The target is rare lipoprotein A from Enterobacterales, possibly a single domain of the protein.

Target sequence: MSAPAAAASGRFVVQVGAVSDQTRAQQYQQRLSQQFSVPGRVIQNGAVWRIQLGPFASKAEASALQQRLQTEAQLQSFIASAQ

Starting antibody Fv, numbered sequentially along each chain: VH: EVQLQQSGPELVQPGASVKISCKTSGYDFSDDIMHWVKQSHGKSLEWIGGINPESDRTSYKQSFKDKATLTVDKSSSTAYMELNSLTSEDSAVYYCATLWVFYWGQGTLVTVSA VL: DILLTQSPAILSVSPGERVSFSCRASQSLGEGLHWFQQRINGSPRLLIEYADHRHSGIPSRFSGSGSGTDFTLTINSVESEDIADYYCQQSSGLAITFGSGTKLEIK

Backbone model:
């Protein structure tokens, strides 16, 4: 699902985790979005809630965030399609 | 309910190939990495590789790059692993796992014997 | 490559005892370490996600702690059904690592 309309036409998201509890997932996403100054969302897939940051227009932008996540927060992630 | 249903056990001869399937339901197959894991009898879990079903991008542990090939069929929500040039060292239970490795298939026993 | 070192290889305890499993990572994982149980002939079962959050349906006797490179799984009162192998695990993008496992035996 894209972010708010004005900013949200990117094709890439950075998936930073999956959590079995929706409230915990929302708290993590909000904390990460504030820390890294990026939009984010939680999306259910089966019994887990995926934490995604973005969307981004390019893989290069997504990769830059991925590096920041590793170096600043020691978080592992992968790049996925926003859609 | 998230389900990962693997194909049944395989008894094969050395030098042969085997293709193991992992059919999924209860979640969006295209949105998460499918991982494959080997467990030899009495031994620990060993990651083989993973595949992104949307892009078909794969990643393999170095020791498995020439042994395993991962593919997907998005239309049937099924992942596959092919193991080639089988030897007795390939005898193991093989698992598929997804959703950040939180959900696992039941395992597929492969036995390689002369 | 991230290495996960579990110790000890075997824990042998009496029912009702408190037991702890150690997992040490070769580089910092933050909170990104998970614990799995595998009973004989079973698939791995998620116990603890993100170092200290018990997965739904897991008994309260299981708990996790730690961050960075040092992580601990604890069973505060071991039951006979807890006989199993226990693994720590991490994932990064398309790659994952398992620890070598710790076997829990009941005396």
């Amino acid at each position: 699902m894209s972010a708010p309309a004005a900013a949200a036409s990117g094709r890439f998201v950075v998936q930073v985790g999956a959590v079995s509890d929706q409230t915990r997932a929302q708290q993590y996403q909000q904390r990460l979005s504030q820390q890294f100054s990026v939009p984010g969302r939680v999306i259910q897939n089966g019994a887990v809630w995926r934490i995604q940051l973005g969307p981004f227009a390019s893989k290069a932008e997504a990769s830059a965030l991925q590096q920041r996540l590793q170096t600043e927060a020691q978080l592992q992630s992968f790049i996925a399609s926003a859609q | 309910e998230v389900q990962l249903q693997q194909s049944g056990p395989e008894l094969v001869q050395p030098g042969a190939s085997v293709k193991i399937s992992c059919k999924t339901s209860g979640y969006d197959f295209s949105d998460d990495i499918m991982h494959w894991v080997k467990q030899s009898h009495g031994k620990s879990l060993e990651w083989i590789g993973g595949i992104n079903p949307e892009s078909d991008r794969t990643s393999y542990k170095q020791s498995f790059k020439d042994k395993a090939t991962l593919t997907v069929d998005k239309s049937s929500s099924t992942a596959y692993m092919e193991l080639n040039s089988l030897t007795s060292e390939d005898s193991a239970v093989y698992y598929c796992a997804t959703l950040w490795v939180f959900y696992w298939g039941q395992g597929t026993l492969v036995t390689v014997s002369a | 490559d991230i290495l996960l070192t579990q110790s000890p290889a075997i824990l042998s305890v009496s029912p009702g005892e408190r037991v702890s499993f150690s997992c040490r990572a070769s580089q910092s994982l933050g909170e990104g370490l998970h614990w799995f149980q595998q009973r004989i002939n079973g698939s791995p079962r998620l116990l603890i996600e993100y170092a200290d959050h018990r997965h739904s349906g897991i008994p309260s006797r299981f708990s996790g702690s730690g961050s960075g490179t040092d992580f601990t799984l604890t069973i505060n009162s071991v039951e006979s059904e807890d006989i199993a192998d226990y693994y720590c695990q991490q994932s990064s993008g398309l790659a994952i690592t398992f620890g070598s496992g710790t076997k829990l035996e009941i005396k």

All structures and effects on binding described here are computed rather than measured, and may be mistaken.

With heavy-chain W100->I + light-chain H53->Y, predicted binding is reduced relative to the starting design, which is the first template. Heavy-chain W100 in CDR-H3 lies against the target strand formed by V16, G17 and A18, while light-chain H53 in CDR-L2 rests on target R24. The variant cannot be placed reliably on the target. Because glycine leaves the strand's backbone exposed, a flat indole may cover it better than a branched isoleucine, although the two substitutions are not separated here. The template is retained.

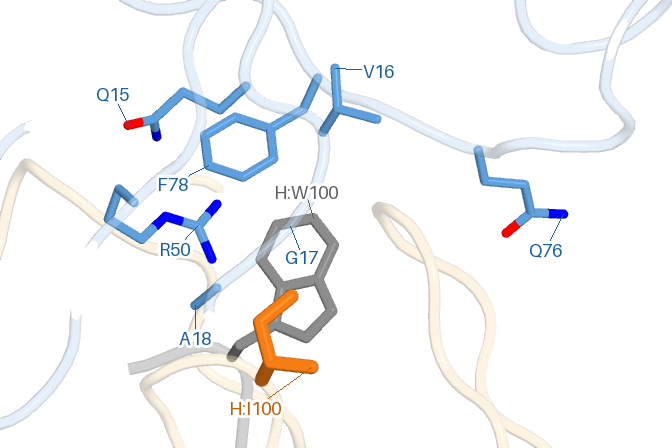
Heavy-chain W100->I beside target V16, G17 and A18, with the old side chain in gray, the new one in orange and target residues in blue. Only one of the repeated predictions is pictured each time, with dashes for its possible hydrogen bonds; only those that persist from model to model count as bonds in the text.

Heavy-chain E54->D comes out behind in the prediction. The CDR-H2 glutamate touches target S81 and hydrogen-bonds to it. Aspartate keeps the charge and is only one methylene shorter, yet the model finds no dependable binding arrangement. The contacts do not explain this result, and the starting design remains the template.

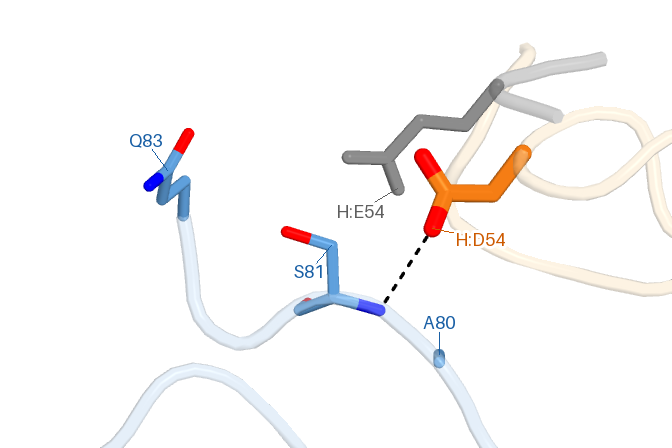
Heavy-chain E54->D near target A80, S81 and Q83.

The modelled interface improves with heavy-chain D32->N + F102->H + light-chain L94->K + A95->R. In the heavy chain, position 32 of CDR-H1 trades hydrogen bonds with target Q15 and N45 for packing against target R50, and H102 settles onto target A18 and V48, which the phenylalanine only grazed. In CDR-L3, where neither original residue made a lasting contact, K94 lies against target F78 and R95 brushes target Q76.

Neighboring heavy-chain residues also adjust. D31 gains a backbone hydrogen bond to target Q15, W100 extends its packing to the same glutamine, and Y103 bonds to the backbone of target A47. In exchange, heavy-chain D28 loses its backbone bond to target N45, D31 its packing on target R50, and L99 its contact with target V48. The benefit cannot be assigned to any one substitution, and all four enter the template.

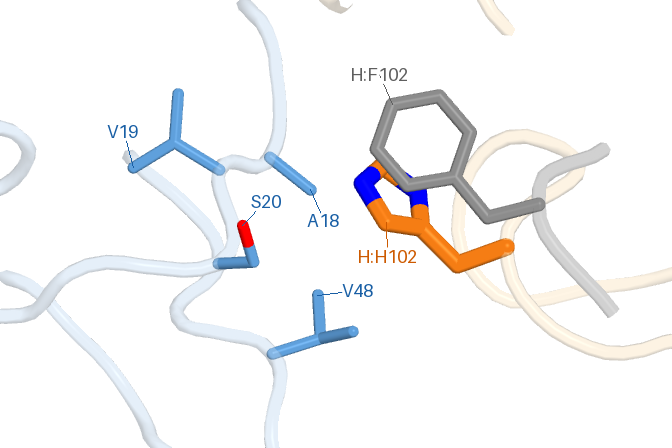
Heavy-chain F102->H with target A18, V19, S20 and V48.

Heavy-chain N52->W + light-chain R95->D is computed to be strongly unfavorable. Both template residues make only marginal contact, heavy-chain N52 with target I79 and light-chain R95 with target Q76, and the variant has no well-defined placement. The bulky tryptophan may not fit between CDR-H2 and the target, or the charge reversal may disturb CDR-L3. Neither substitution is kept.

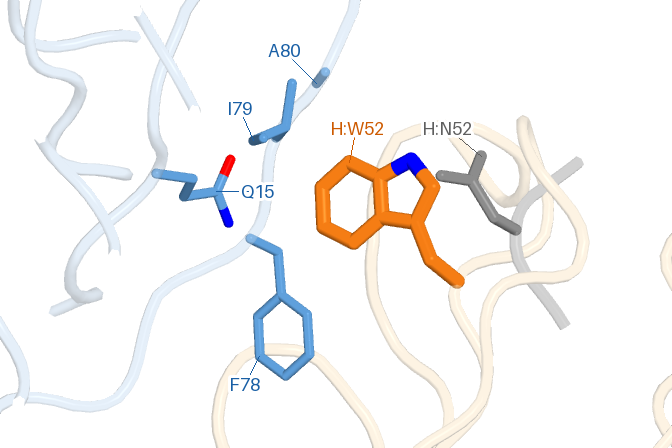
Heavy-chain N52->W near target Q15, F78, I79 and A80.

Predicted binding is improved by heavy-chain E54->D + light-chain H53->Y. Heavy-chain D54 hydrogen-bonds to target S81, which the glutamate of this template merely touches. Light-chain Y53 gives up the histidine's hydrogen bond to target R24 but stays packed against it, a common pairing of an aromatic ring with arginine. Each substitution appeared earlier in a variant that fell behind, E54->D on its own, so the effect of that exchange seems to depend on the surrounding residues. Both are carried forward.

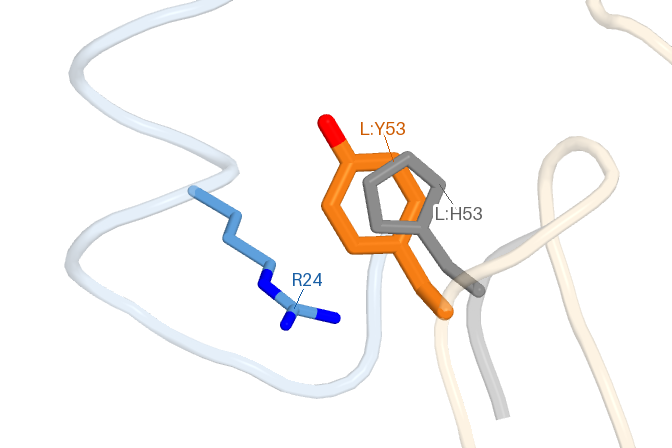
Light-chain H53->Y beside target R24.

For light-chain Y53->S, the modelled interface deteriorates. The serine still touches target R24 and even adds a hydrogen bond to it, so the contacts alone do not account for the decline. One plausible reading is that a broad ring covering the arginine is worth more than a hydrogen bond on this exposed helix. Tyrosine stays in the template.

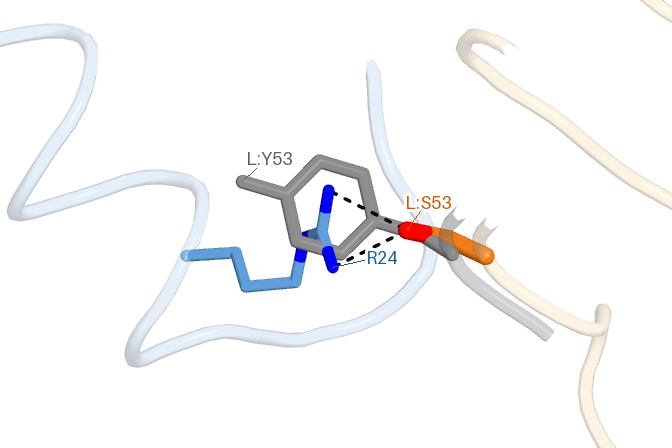
Light-chain Y53->S beside target R24.

Heavy-chain L99->V + H102->R falls far behind in the prediction. In the template, these CDR-H3 residues flank heavy-chain W100, with L99 against target N45 and R50, and H102 against target A18 and V48. No reliable complex is obtained for the variant. Valine shortens the reach of position 99, while arginine brings a long, charged side chain to a small nonpolar patch, and either could be responsible. The template stands.

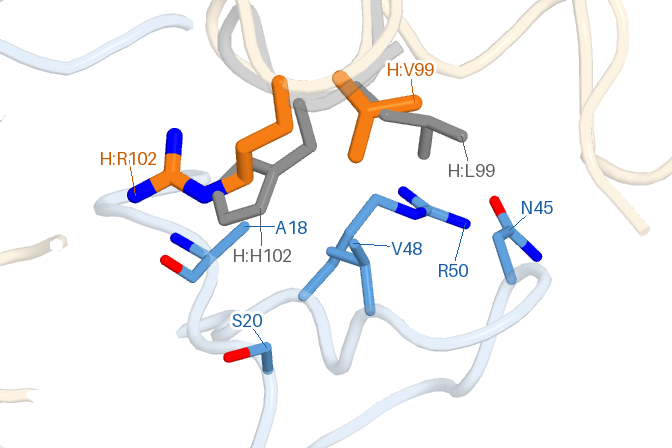
Heavy-chain L99->V + H102->R laid onto the template's pose, with target A18, S20, N45, V48 and R50.

Heavy-chain D31->G + H102->R + light-chain S92->A + K94->L sharply reduces predicted binding. The substitutions remove the salt bridge from heavy-chain D31 to target R50 and again replace the histidine beside target A18 and V48. They also remove the light-chain S92 hydroxyl, at a position that hydrogen-bonds to target Q76, and the light-chain lysine lying on target F78. The variant's placement is uncertain and it is set aside. Sharing H102->R with the preceding variant makes that substitution suspect without isolating it.

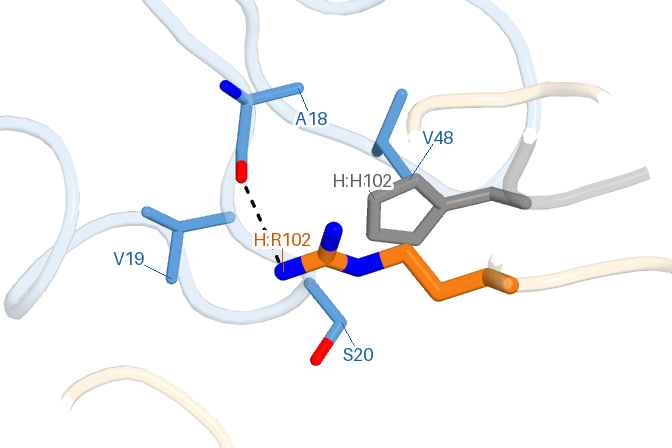
Heavy-chain H102->R near target A18, V19, S20 and V48.

On its own, heavy-chain L99->Q is computed to be highly unfavorable. Leucine packs against target N45 and R50, whereas with glutamine the model no longer settles on a binding arrangement. Although both target residues are polar, the leucine probably fills a sheltered space alongside them, where an amide would be costly to strip of water. Leucine is retained.

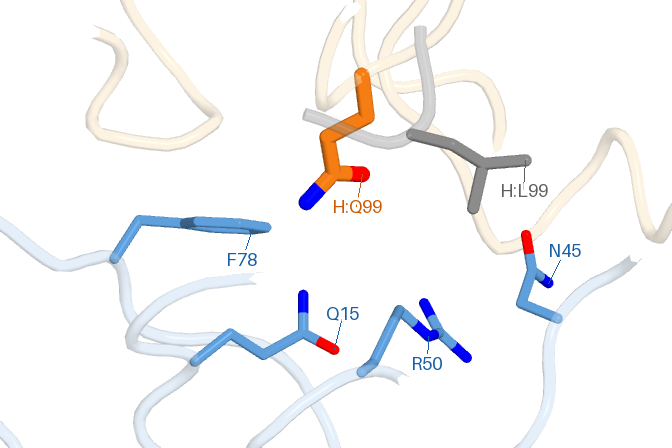
Heavy-chain L99->Q among target Q15, N45, R50 and F78.

Heavy-chain S55->D comes out ahead in the prediction. The CDR-H2 serine has no persistent partner, but aspartate forms a salt bridge with K59 on a target helix. Heavy-chain D31 also regains its packing on target R50, and heavy-chain L99 its contact with target V48. The gain belongs to this single substitution, most likely because it gives an unused position a complementary charge. The variant becomes the template.

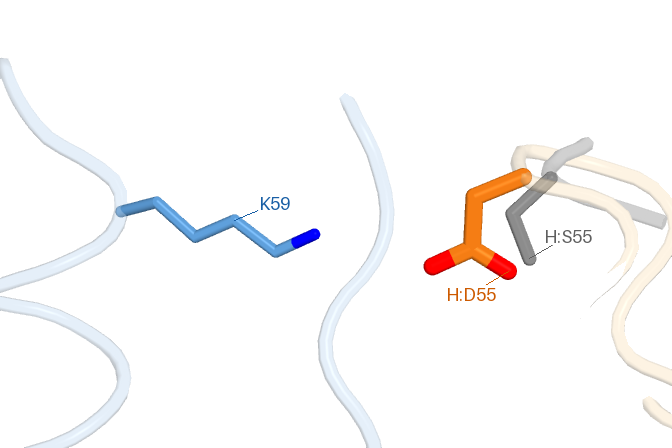
Heavy-chain S55->D beside target K59.

The modelled interface deteriorates markedly with heavy-chain D28->T + light-chain Y53->K + S92->A + K94->L. In the current template, heavy-chain D28 hydrogen-bonds to target N45 through both backbone and side chain and forms a salt bridge with target R50. Threonine only skims target N45 and Q83. Light-chain K53 still touches target R24, now with a like charge, but loses the tyrosine's packing and hydrogen bond with target D21. Light-chain A92 stays against target Q76, while L94 loses the lysine's faint contacts with target Q66, S77 and F78.

Heavy-chain N32 gains packing on target R50, but heavy-chain D31 and L99 lose theirs, and L99 also leaves target V48. The weakened network around target N45 and R50 is a likely contributor, though it is not tested separately. None of the four substitutions is adopted.

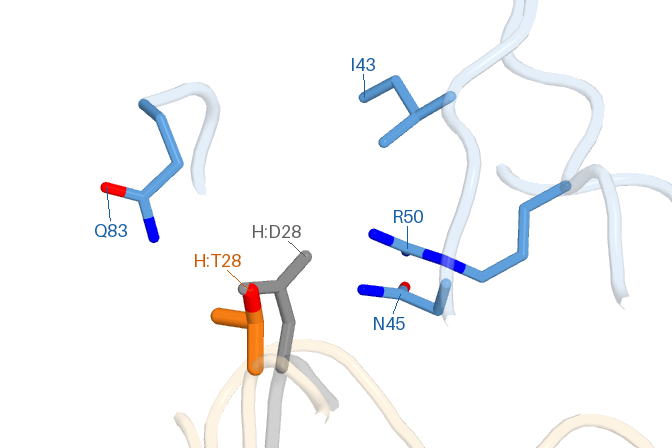
Heavy-chain D28->T with target I43, N45, R50 and Q83.

Predicted binding is greatly reduced for heavy-chain N52->H + D55->E + Y103->K + light-chain G93->S. In the template, heavy-chain N52 and Y103 hydrogen-bond to the backbone of target I79 and A47, respectively, Y103 also rests on target V48, and heavy-chain D55 pairs with target K59. Light-chain G93 sits at the fringe of target Q76 and F78, where even a small side chain might be crowded. The variant yields no trustworthy complex, so the cause cannot be located, and the template is kept.

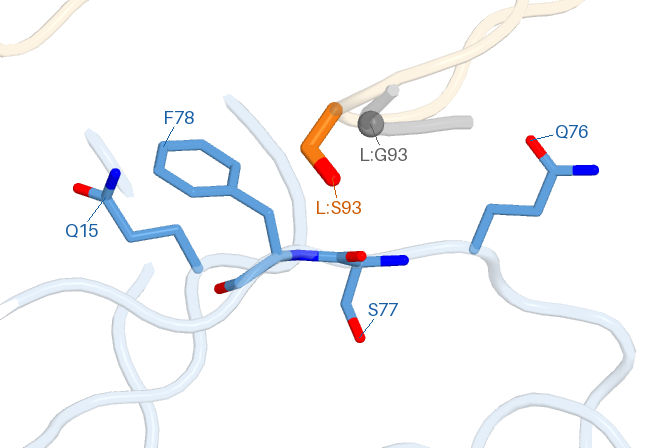
Light-chain G93->S near target Q15, Q76, S77 and F78.

Heavy-chain D31->G + L99->G + light-chain S92->A + K94->L also ends well behind the template in the prediction. The two glycines remove the heavy-chain carboxylate paired with target R50 and the leucine covering target N45, V48 and R50. The light-chain substitutions affect lighter contacts around target Q76 and F78. The model cannot position this variant with any certainty, plausibly because two side chains are missing from the same patch and the loops are more flexible. It is not carried forward.

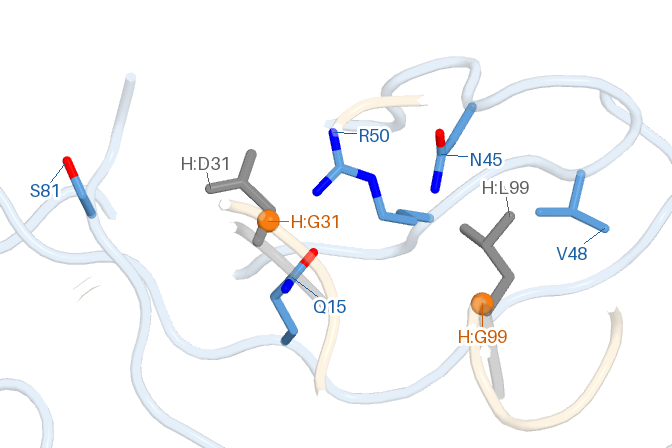
Heavy-chain D31->G + L99->G with target Q15, N45, V48, R50 and S81.

The single substitution heavy-chain L99->H is computed to be very unfavorable. The leucine's packing on target N45, V48 and R50 gives way to a complex with no settled geometry. Together with the glutamine result, this suggests that the site needs a nonpolar side chain, and the variants containing valine and glycine are consistent with a need for leucine's length. The template keeps L99.

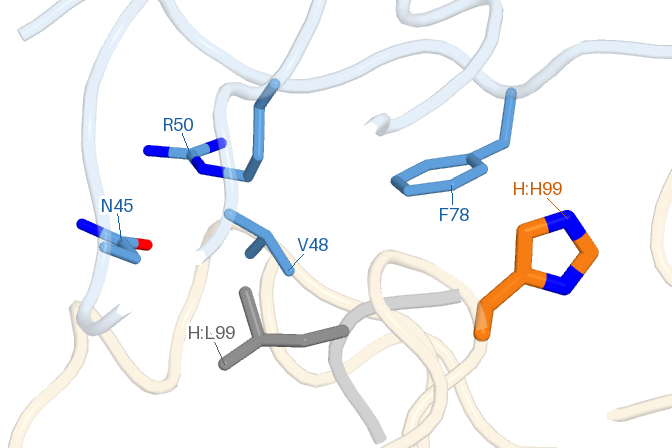
Heavy-chain L99->H laid onto the template's pose, with target N45, V48, R50 and F78.

With light-chain S92->A alone, predicted binding is improved. Serine packs against target Q76, whereas alanine makes no sustained contact, so the contacts offer no direct explanation. Losing the hydroxyl may let CDR-L3 sit more comfortably, since target Q76 is hydrogen-bonded in this variant by light-chain S91 and the backbones of light-chain K94 and R95. The three earlier variants containing S92->A probably suffered from their other substitutions. The alanine is adopted.

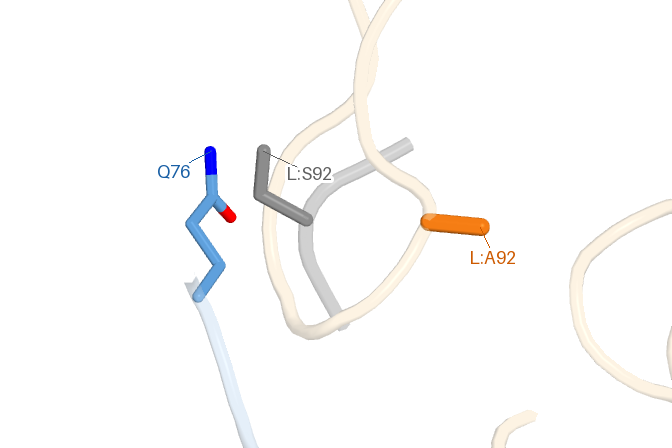
Light-chain S92->A beside target Q76.

This last variant is the best design overall, far ahead of the start in the prediction and with a confidently modelled interface. It carries heavy-chain D32->N + E54->D + S55->D + F102->H and light-chain H53->Y + S92->A + L94->K + A95->R.

Final sequence: VH: EVQLQQSGPELVQPGASVKISCKTSGYDFSDNIMHWVKQSHGKSLEWIGGINPDDDRTSYKQSFKDKATLTVDKSSSTAYMELNSLTSEDSAVYYCATLWVHYWGQGTLVTVSA VL: DILLTQSPAILSVSPGERVSFSCRASQSLGEGLHWFQQRINGSPRLLIEYADYRHSGIPSRFSGSGSGTDFTLTINSVESEDIADYYCQQSAGKRITFGSGTKLEIK

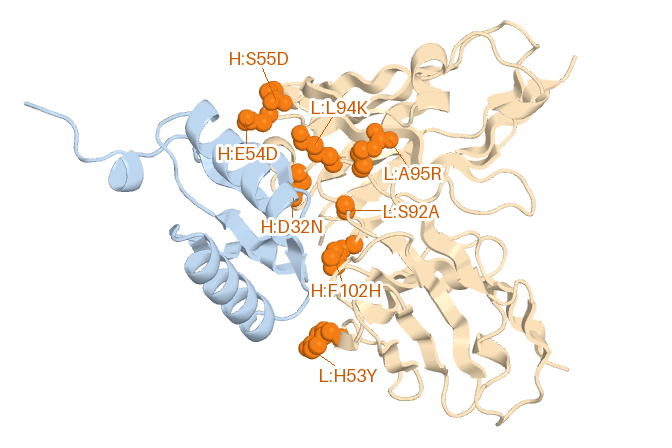
The final complex, with the target in pale blue, the binder in pale orange and side chains that differ from the start as orange spheres.

Against this target, the predictions favor a CDR-H3 that fits closely onto the exposed strands. The firmest requirement is leucine at heavy-chain 99, against target N45, V48 and R50. Beside it, the best design places heavy-chain W100 over target Q15 to A18 and F78, H102 on target A18 and V48, and Y103 at target A47 and V48, although these positions were varied only in combinations.

Around this core, the predictions favor acidic side chains facing the target's basic ones: heavy-chain D28 and D31 at target R50, and heavy-chain D55 at target K59, the last supported by a single substitution. Short polar residues at heavy-chain 52 and 54 bond to target I79 and S81, with the advantage of D54 depending on context. In the light chain, tyrosine is favored at position 53 over target D21 and R24, and alanine at position 92, leaving its neighbors to engage target Q76.

The predictions argue most clearly against polar residues at heavy-chain 99 and serine at light-chain 53. With less certainty, they also disfavor shrinking heavy-chain L99 or W100, placing arginine at heavy-chain 102 or a ring at heavy-chain 52, and removing the carboxylates that face target R50.